# Mutations in a minibinder against a bacterial phosphocarrier protein

Target, bacterial phosphocarrier protein: MLEQDIVVSNRLGLHARASAKLVQLVSRFKSGVWLLNKGREVNAQSIMGVMMLAAGMGTSLTVRADGPDEVDALAAVIDLFNRKFDEGA

Starting minibinder, 92 residues: DERLEILNRLRSLSVDIIRDEYGFDVDEENSMDTFSFQDPEQSELLPGTLLDYVMEGTDKYDSSRRFLFYAEFKADKNLNLIPTGVTWTKLN

Here is the predicted structure of the unmutated complex.
Amino acid sequence: MLEQDIVVSNRLGLHARASAKLVQLVSRFKSGVWLLNKGREVNAQSIMGVMMLAAGMGTSLTVRADGPDEVDALAAVIDLFNRKFDEGA
Amino acid sequence: DERLEILNRLRSLSVDIIRDEYGFDVDEENSMDTFSFQDPEQSELLPGTLLDYVMEGTDKYDSSRRFLFYAEFKADKNLNLIPTGVTWTKLN
């Protein structure tokens, strides 16, 4: 089980398009992935869970990955956030 | 009211797409969906409006078959909602 902190850096945050990209990415791994914010934990395999965080730009999140490919899963999620979900801003 | 109307229209179109293109009969009682305007300051449906729609659901006849459906829709000059991009992901 691995955890790493990230900051939401795309302007729109975890709205529908970004959230869909996250869920699609996570679904390619065998590890479970969760997002943690302000004591709330959501399953990153659930689009409604991810969107319920309402995480806007500048929000700090912890990403937790747990499973056989947890290193690769965590790295991929961190990369997606760092690329701002490919939204340009 | 207006938001619910838009959501219902997107859902109805998307259920048809899912059935016709992917062969799943959506179990609407066990699905969750929402939409967003791509312009976060927009709150009305106008010609040219872009909408992002998502549904997480299961097949009506096999609840172990889970999916994520994402679609971009565009409103035309008559405010018909036209799918302009679709992504289908099996969640198993």

The site was a mostly helical face of the target, spanning H15 to S27 on one side and Q45 to M51 on the other. The binder met it mainly with β-strands. On strand 1, M32 and T34 lay against target M48. On strand 2, V54 touched target A16 and I47, while E56 hydrogen-bonded to target S46 and I47. On strand 3, L68 and Y70 both covered target A20. Binder D52 and E72 formed salt bridges with target R17.

All structures and binding effects here were predicted by a model, and experiments might show otherwise. Each variant was made from, and compared with, the best design up to that point, called the baseline.

## 1. E56W

Computed binding went down with E56W, on strand 2. The glutamate had hydrogen-bonded to target S46 and the backbone of target I47, whereas the tryptophan variant could not be placed reliably. A carboxylate is well suited to the exposed backbone amides at the start of a helix, and a bulky indole probably could not fill that role.

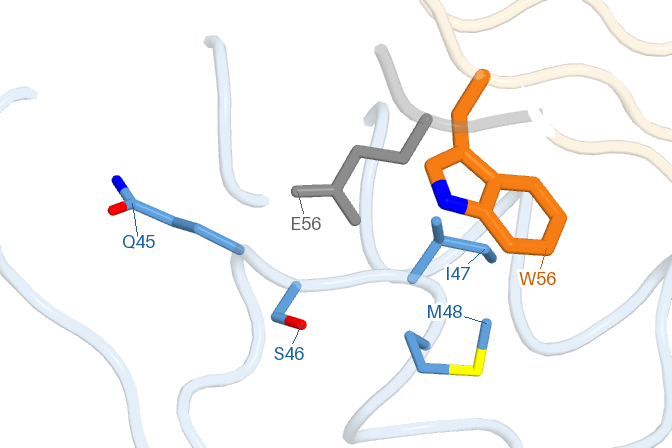
E56W is shown with target Q45, S46, I47 and M48, with the old side chain in gray, the new one in orange and the target residues in blue. In every panel, a dashed line is a polar contact in that particular model; the text goes by what most predictions agree on, which may be fewer bonds.

## 2. D33M/D52I/Y70W

D33M/D52I/Y70W was predicted to be deleterious. In the baseline, D33 on strand 1 only grazed target M48, D52 paired with target R17, and Y70 rested on target R17 and A20. The new complex was too uncertain to interpret. Lost charge pairing or the larger ring may have contributed, but the effects could not be separated.

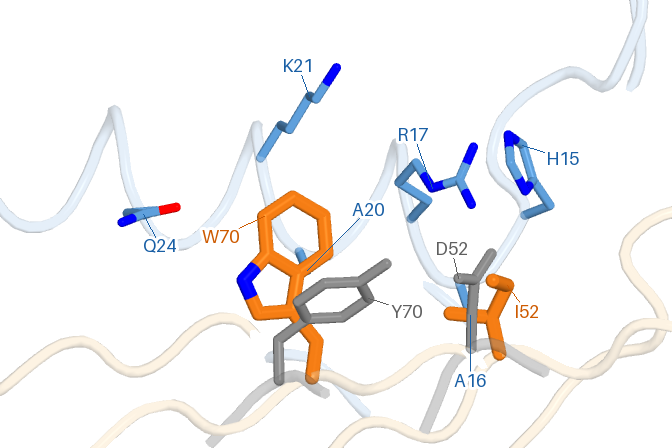
Y70W and D52I are shown with target H15, A16, R17, A20, K21 and Q24.

## 3. S36Y

S36Y, on strand 1, left computed binding about level and was not kept. The serine had made only marginal contact with target A16 and M51. The variant had no dependable modelled arrangement, so this was weak evidence that the position tolerated a ring.

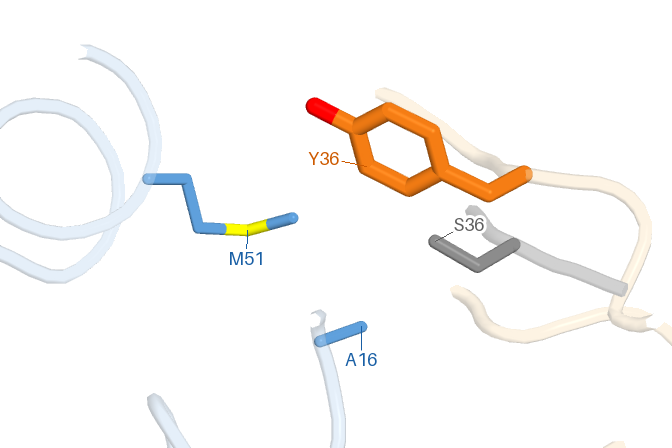
S36Y is shown with target A16 and M51.

## 4. T34E/G85E/W88F

With T34E/G85E/W88F, computed binding went up, and the variant became the baseline. On strand 4, G85 had made no lasting contact, but E85 formed a salt bridge with target R17. Position 34 kept its contact with target M51 and lost that with M48, while position 88 stayed off the interface. Binder E56 also lost its hydrogen bond to target S46. The new charge pair was a plausible source of the gain, although no mutation was tested alone.

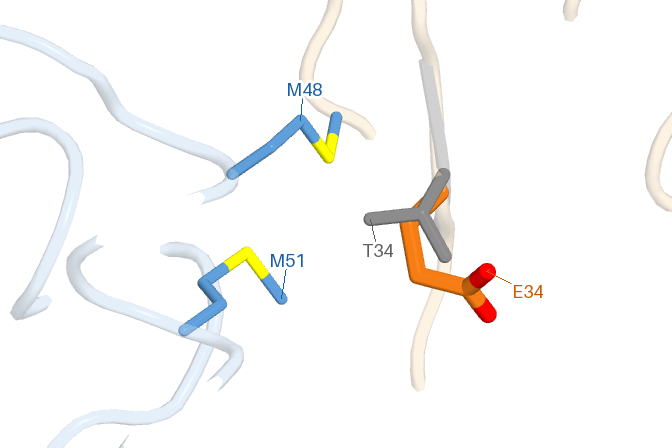
T34E is shown with target M48 and M51.

## 5. D52T/E56D/R66M

Computed binding went down sharply for D52T/E56D/R66M, and the model found no trustworthy placement. Beforehand, D52 had only brushed target H15, A16 and R17, as R66 had target Q45, while E56 had hydrogen-bonded to the backbone of target I47. Aspartate keeps the charge but is one methylene shorter, so it may have fallen short of that backbone. The other mutations could also have contributed.

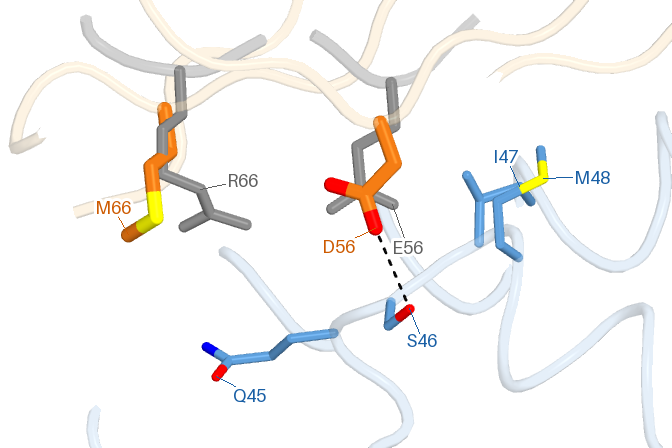
E56D and R66M are shown with target Q45, S46, I47 and M48.

## 6. T87I

T87I was predicted to be beneficial and was carried forward. The threonine on strand 4 had no persistent partner, whereas isoleucine lay against target A20, K21 and Q24. Its larger, nonpolar side chain probably suited the alanine methyl and the aliphatic stems of the two polar residues. Nearby, binder D52 and Y70 replaced V54 against target A16. Binder E85 settled onto target R17 as E72 lost its salt bridge there, and binder P40 left target L12.

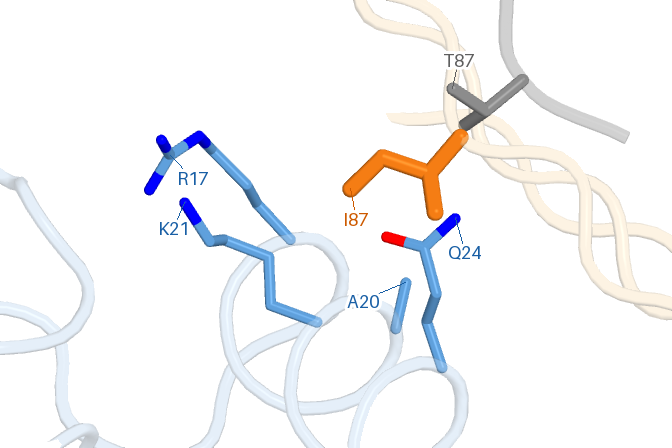
T87I is shown with target R17, A20, K21 and Q24.

## 7. E85W

The prediction for E85W was neutral, so E85 stayed. Tryptophan still lay against target R17 but could not form the salt bridge. Meanwhile, binder E72 regained its own bridge to that arginine, and binder Y70 hydrogen-bonded to it. These contacts, together with the broad indole face, may have offset the loss.

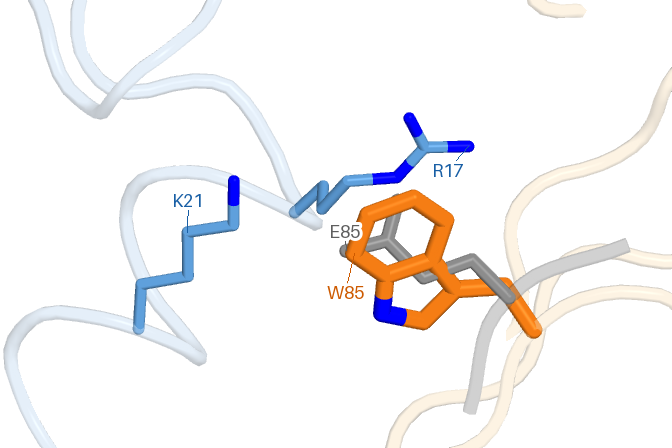
E85W is shown with target R17 and K21.

## 8. E85L

E85L brought computed binding down. Like tryptophan, leucine touched target R17 without a charge pair, and the bridge from binder E72 returned. This time, however, binder Y70 gained no hydrogen bond. The comparison suggested that aliphatic contact served this arginine less well than an acid or a large aromatic ring did.

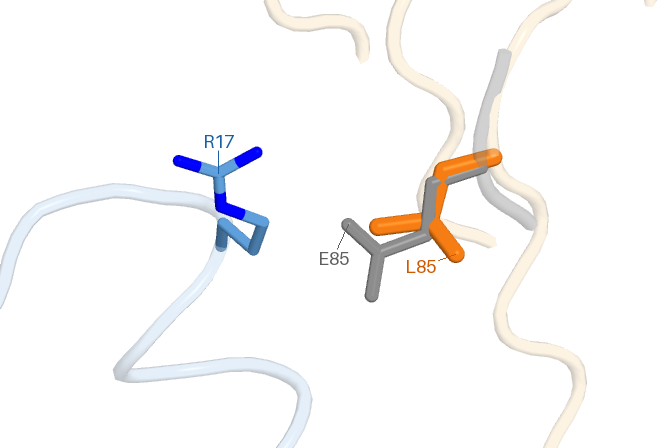
E85L is shown with target R17.

## 9. I87L/F88R/L91H

The combination I87L/F88R/L91H was predicted to be deleterious. Leucine only skimmed the patch of target A20, K21 and Q24 that I87 had covered, and binder L68 lost contact with target A20. R88 retained the backbone hydrogen bond from F88 to target Q24, while H91 lost the faint contacts of L91 with target V23 and Q45. Binder E56 gained hydrogen bonds to target S46 and M48. A poorer fit at position 87 may have outweighed them, though that mutation was not isolated.

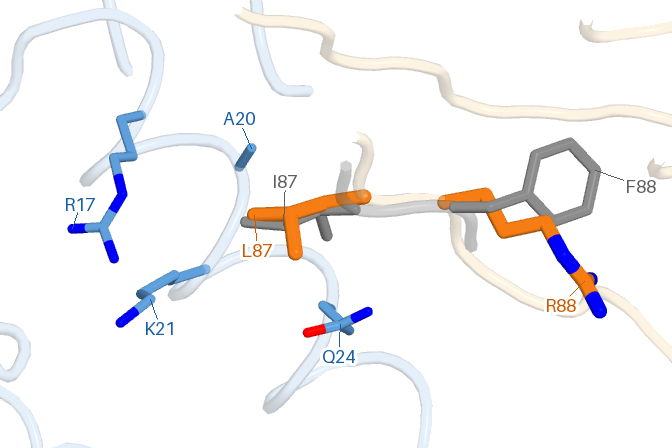
I87L and F88R are shown with target R17, A20, K21 and Q24.

## 10. L68F

Computed binding fell with L68F, on strand 3. Phenylalanine kept the leucine's contacts with target A20, V23 and I47 and also reached target Q24, but binder E85 no longer lay closely against target R17. The ring may have propped the sheet away from the helices despite touching more of them.

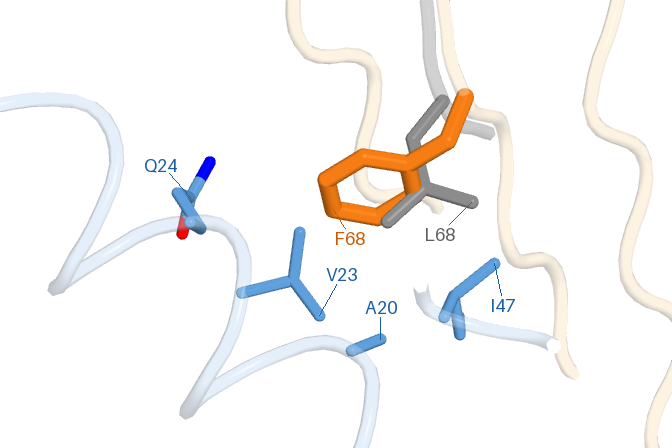
L68F is shown with target A20, V23, Q24 and I47.

## 11. D52Y

D52Y, on strand 2, was deleterious in the prediction. The aspartate had sat against target A16, whereas tyrosine met target H15 in the adjoining loop. Binder V54 picked up target A16, but binder E85 lost its close fit against target R17. The larger side chain may have disturbed the arrangement around that arginine.

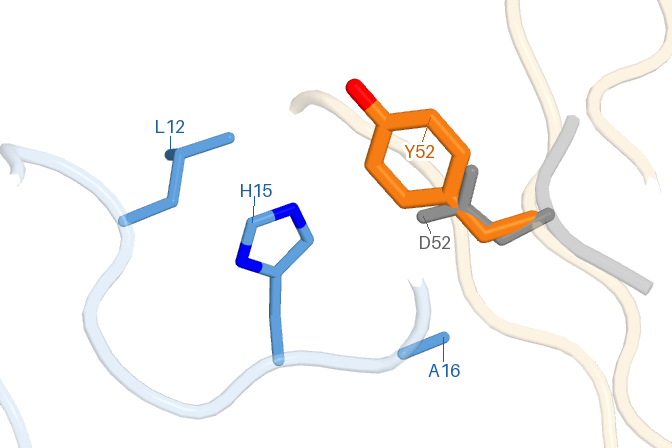
D52Y is shown with target L12, H15 and A16.

## 12. Y70I

Y70I sent computed binding down steeply. The tyrosine on strand 3 had spanned target A16, R17 and A20, and without it the binder's position became uncertain. The small alanines probably left a shallow surface that a flat ring could cover and a shorter, branched side chain could not.

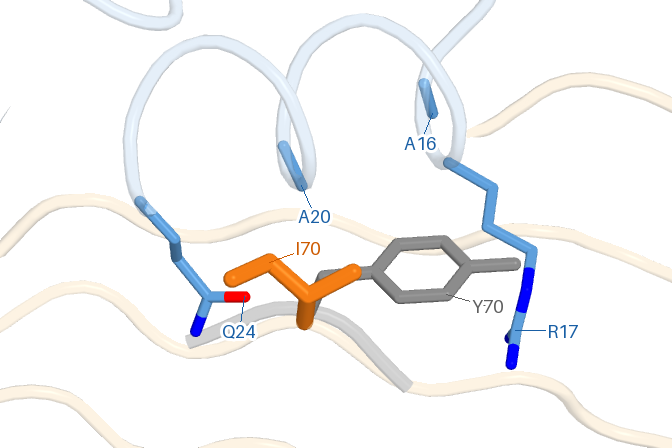
Y70I is shown with target A16, R17, A20 and Q24.

## 13. L68A

Computed binding went up by a large margin with L68A, which joined the baseline. Alanine gave up the leucine's contacts with target A20 and V23 and touched only target I47. Elsewhere, binder V54 regained target A16, and binder E56 again lay against target S46 and hydrogen-bonded to it. Removing bulk apparently let the neighbouring strand seat better, consistent with the result for L68F.

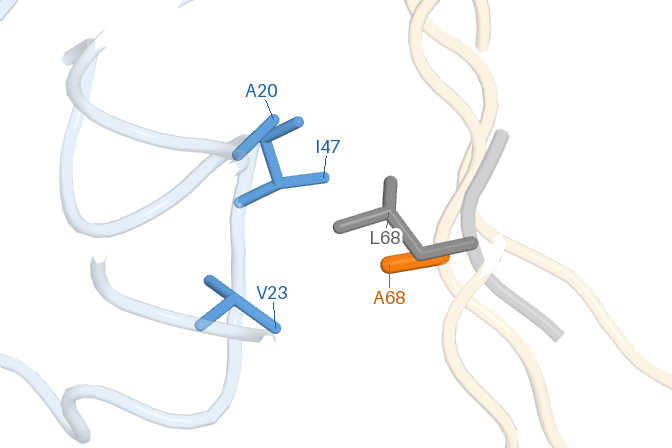
L68A is shown with target A20, V23 and I47.

## 14. L91Y

L91Y, on strand 4, was predicted to be neutral and was not retained. Leucine had been at the fringe of target V23, S27 and Q45. Tyrosine pressed against target V23 and Q45 and hydrogen-bonded to the backbone of target I47, while binder N92 bonded to the backbone of target S27. The contacts did not explain the lack of a gain.

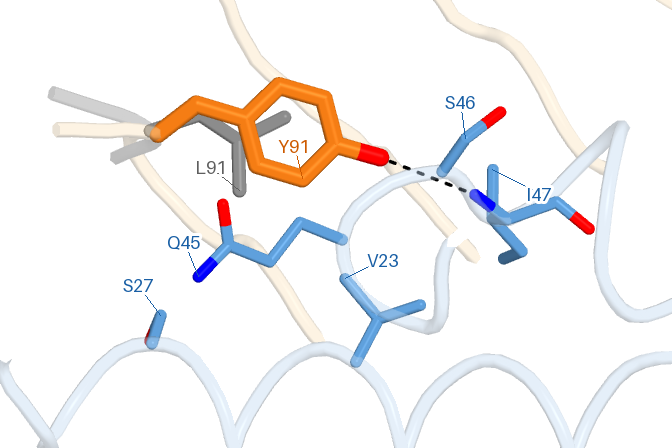
L91Y is shown with target V23, S27, Q45, S46 and I47.

## 15. A68I

With A68I, computed binding went down. Isoleucine kept the contact with target I47 and added target V23, and binder V54 gained target M48. As with leucine and phenylalanine, the extra bulk at position 68 seemed to cost more than its contacts returned.

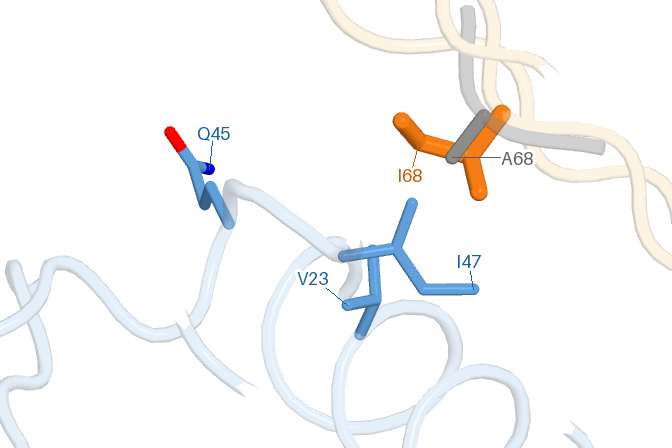
A68I is shown with target V23, Q45 and I47.

## 16. V54F/R66N/Y70W

V54F/R66N/Y70W was predicted to be deleterious. F54 kept the valine's contacts with target I47 and M51 but traded target A16 for M48. N66 lost a glancing contact with target Q45, and W70 covered the same residues as the tyrosine. Binder E34 and E56 both lost contact with target M48, so the phenylalanine may have displaced them, although no single mutation could be blamed.

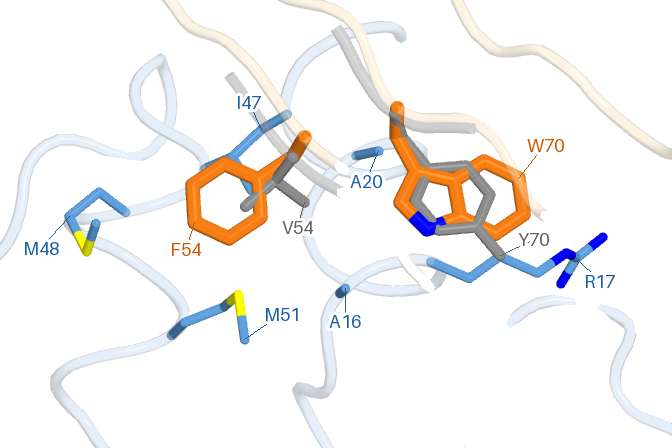
Y70W and V54F are shown with target A16, R17, A20, I47, M48 and M51.

## The best design

Variant 13 ranked highest, with computed binding far above that of the start and a confidently predicted interface. It carried T34E/L68A/G85E/T87I/W88F.

Final sequence: DERLEILNRLRSLSVDIIRDEYGFDVDEENSMDEFSFQDPEQSELLPGTLLDYVMEGTDKYDSSRRFAFYAEFKADKNLNLIPTEVIFTKLN

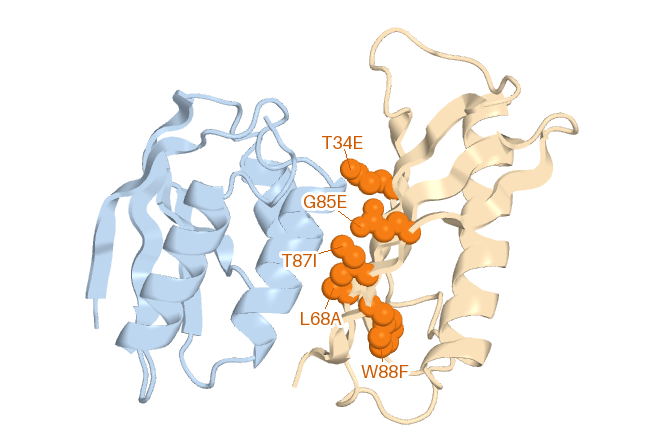
The whole final complex is shown with the target in pale blue, the binder in pale orange and the side chains that differ from the start as orange spheres.

## What the predictions favored

Along the target helix from A16 to Q24, the predictions favored tyrosine at binder position 70, covering target A16, R17 and A20, and isoleucine at 87, against target A20 and Q24. Glutamate at 85 paired with target R17, and tryptophan there did about as well. Binder D52 and T89 flanked this patch.

Around target S46, I47 and M48, the favored design kept glutamate at binder position 56 to hydrogen-bond with the serine and the backbone. Binder M32, E34 and V54 covered the nonpolar surface of target I47, M48 and M51, though none was varied alone. Between the two patches, position 68 did best with a small side chain, alanine.

The predictions argued against bulk at binder position 68 and against tyrosine at 52, tryptophan at 56, isoleucine at 70 or leucine at 85. Added contacts did not reliably raise computed binding. The target appeared to favor a sheet that could sit close, with A68 leaving room for E56, Y70, E85 and I87 to engage together.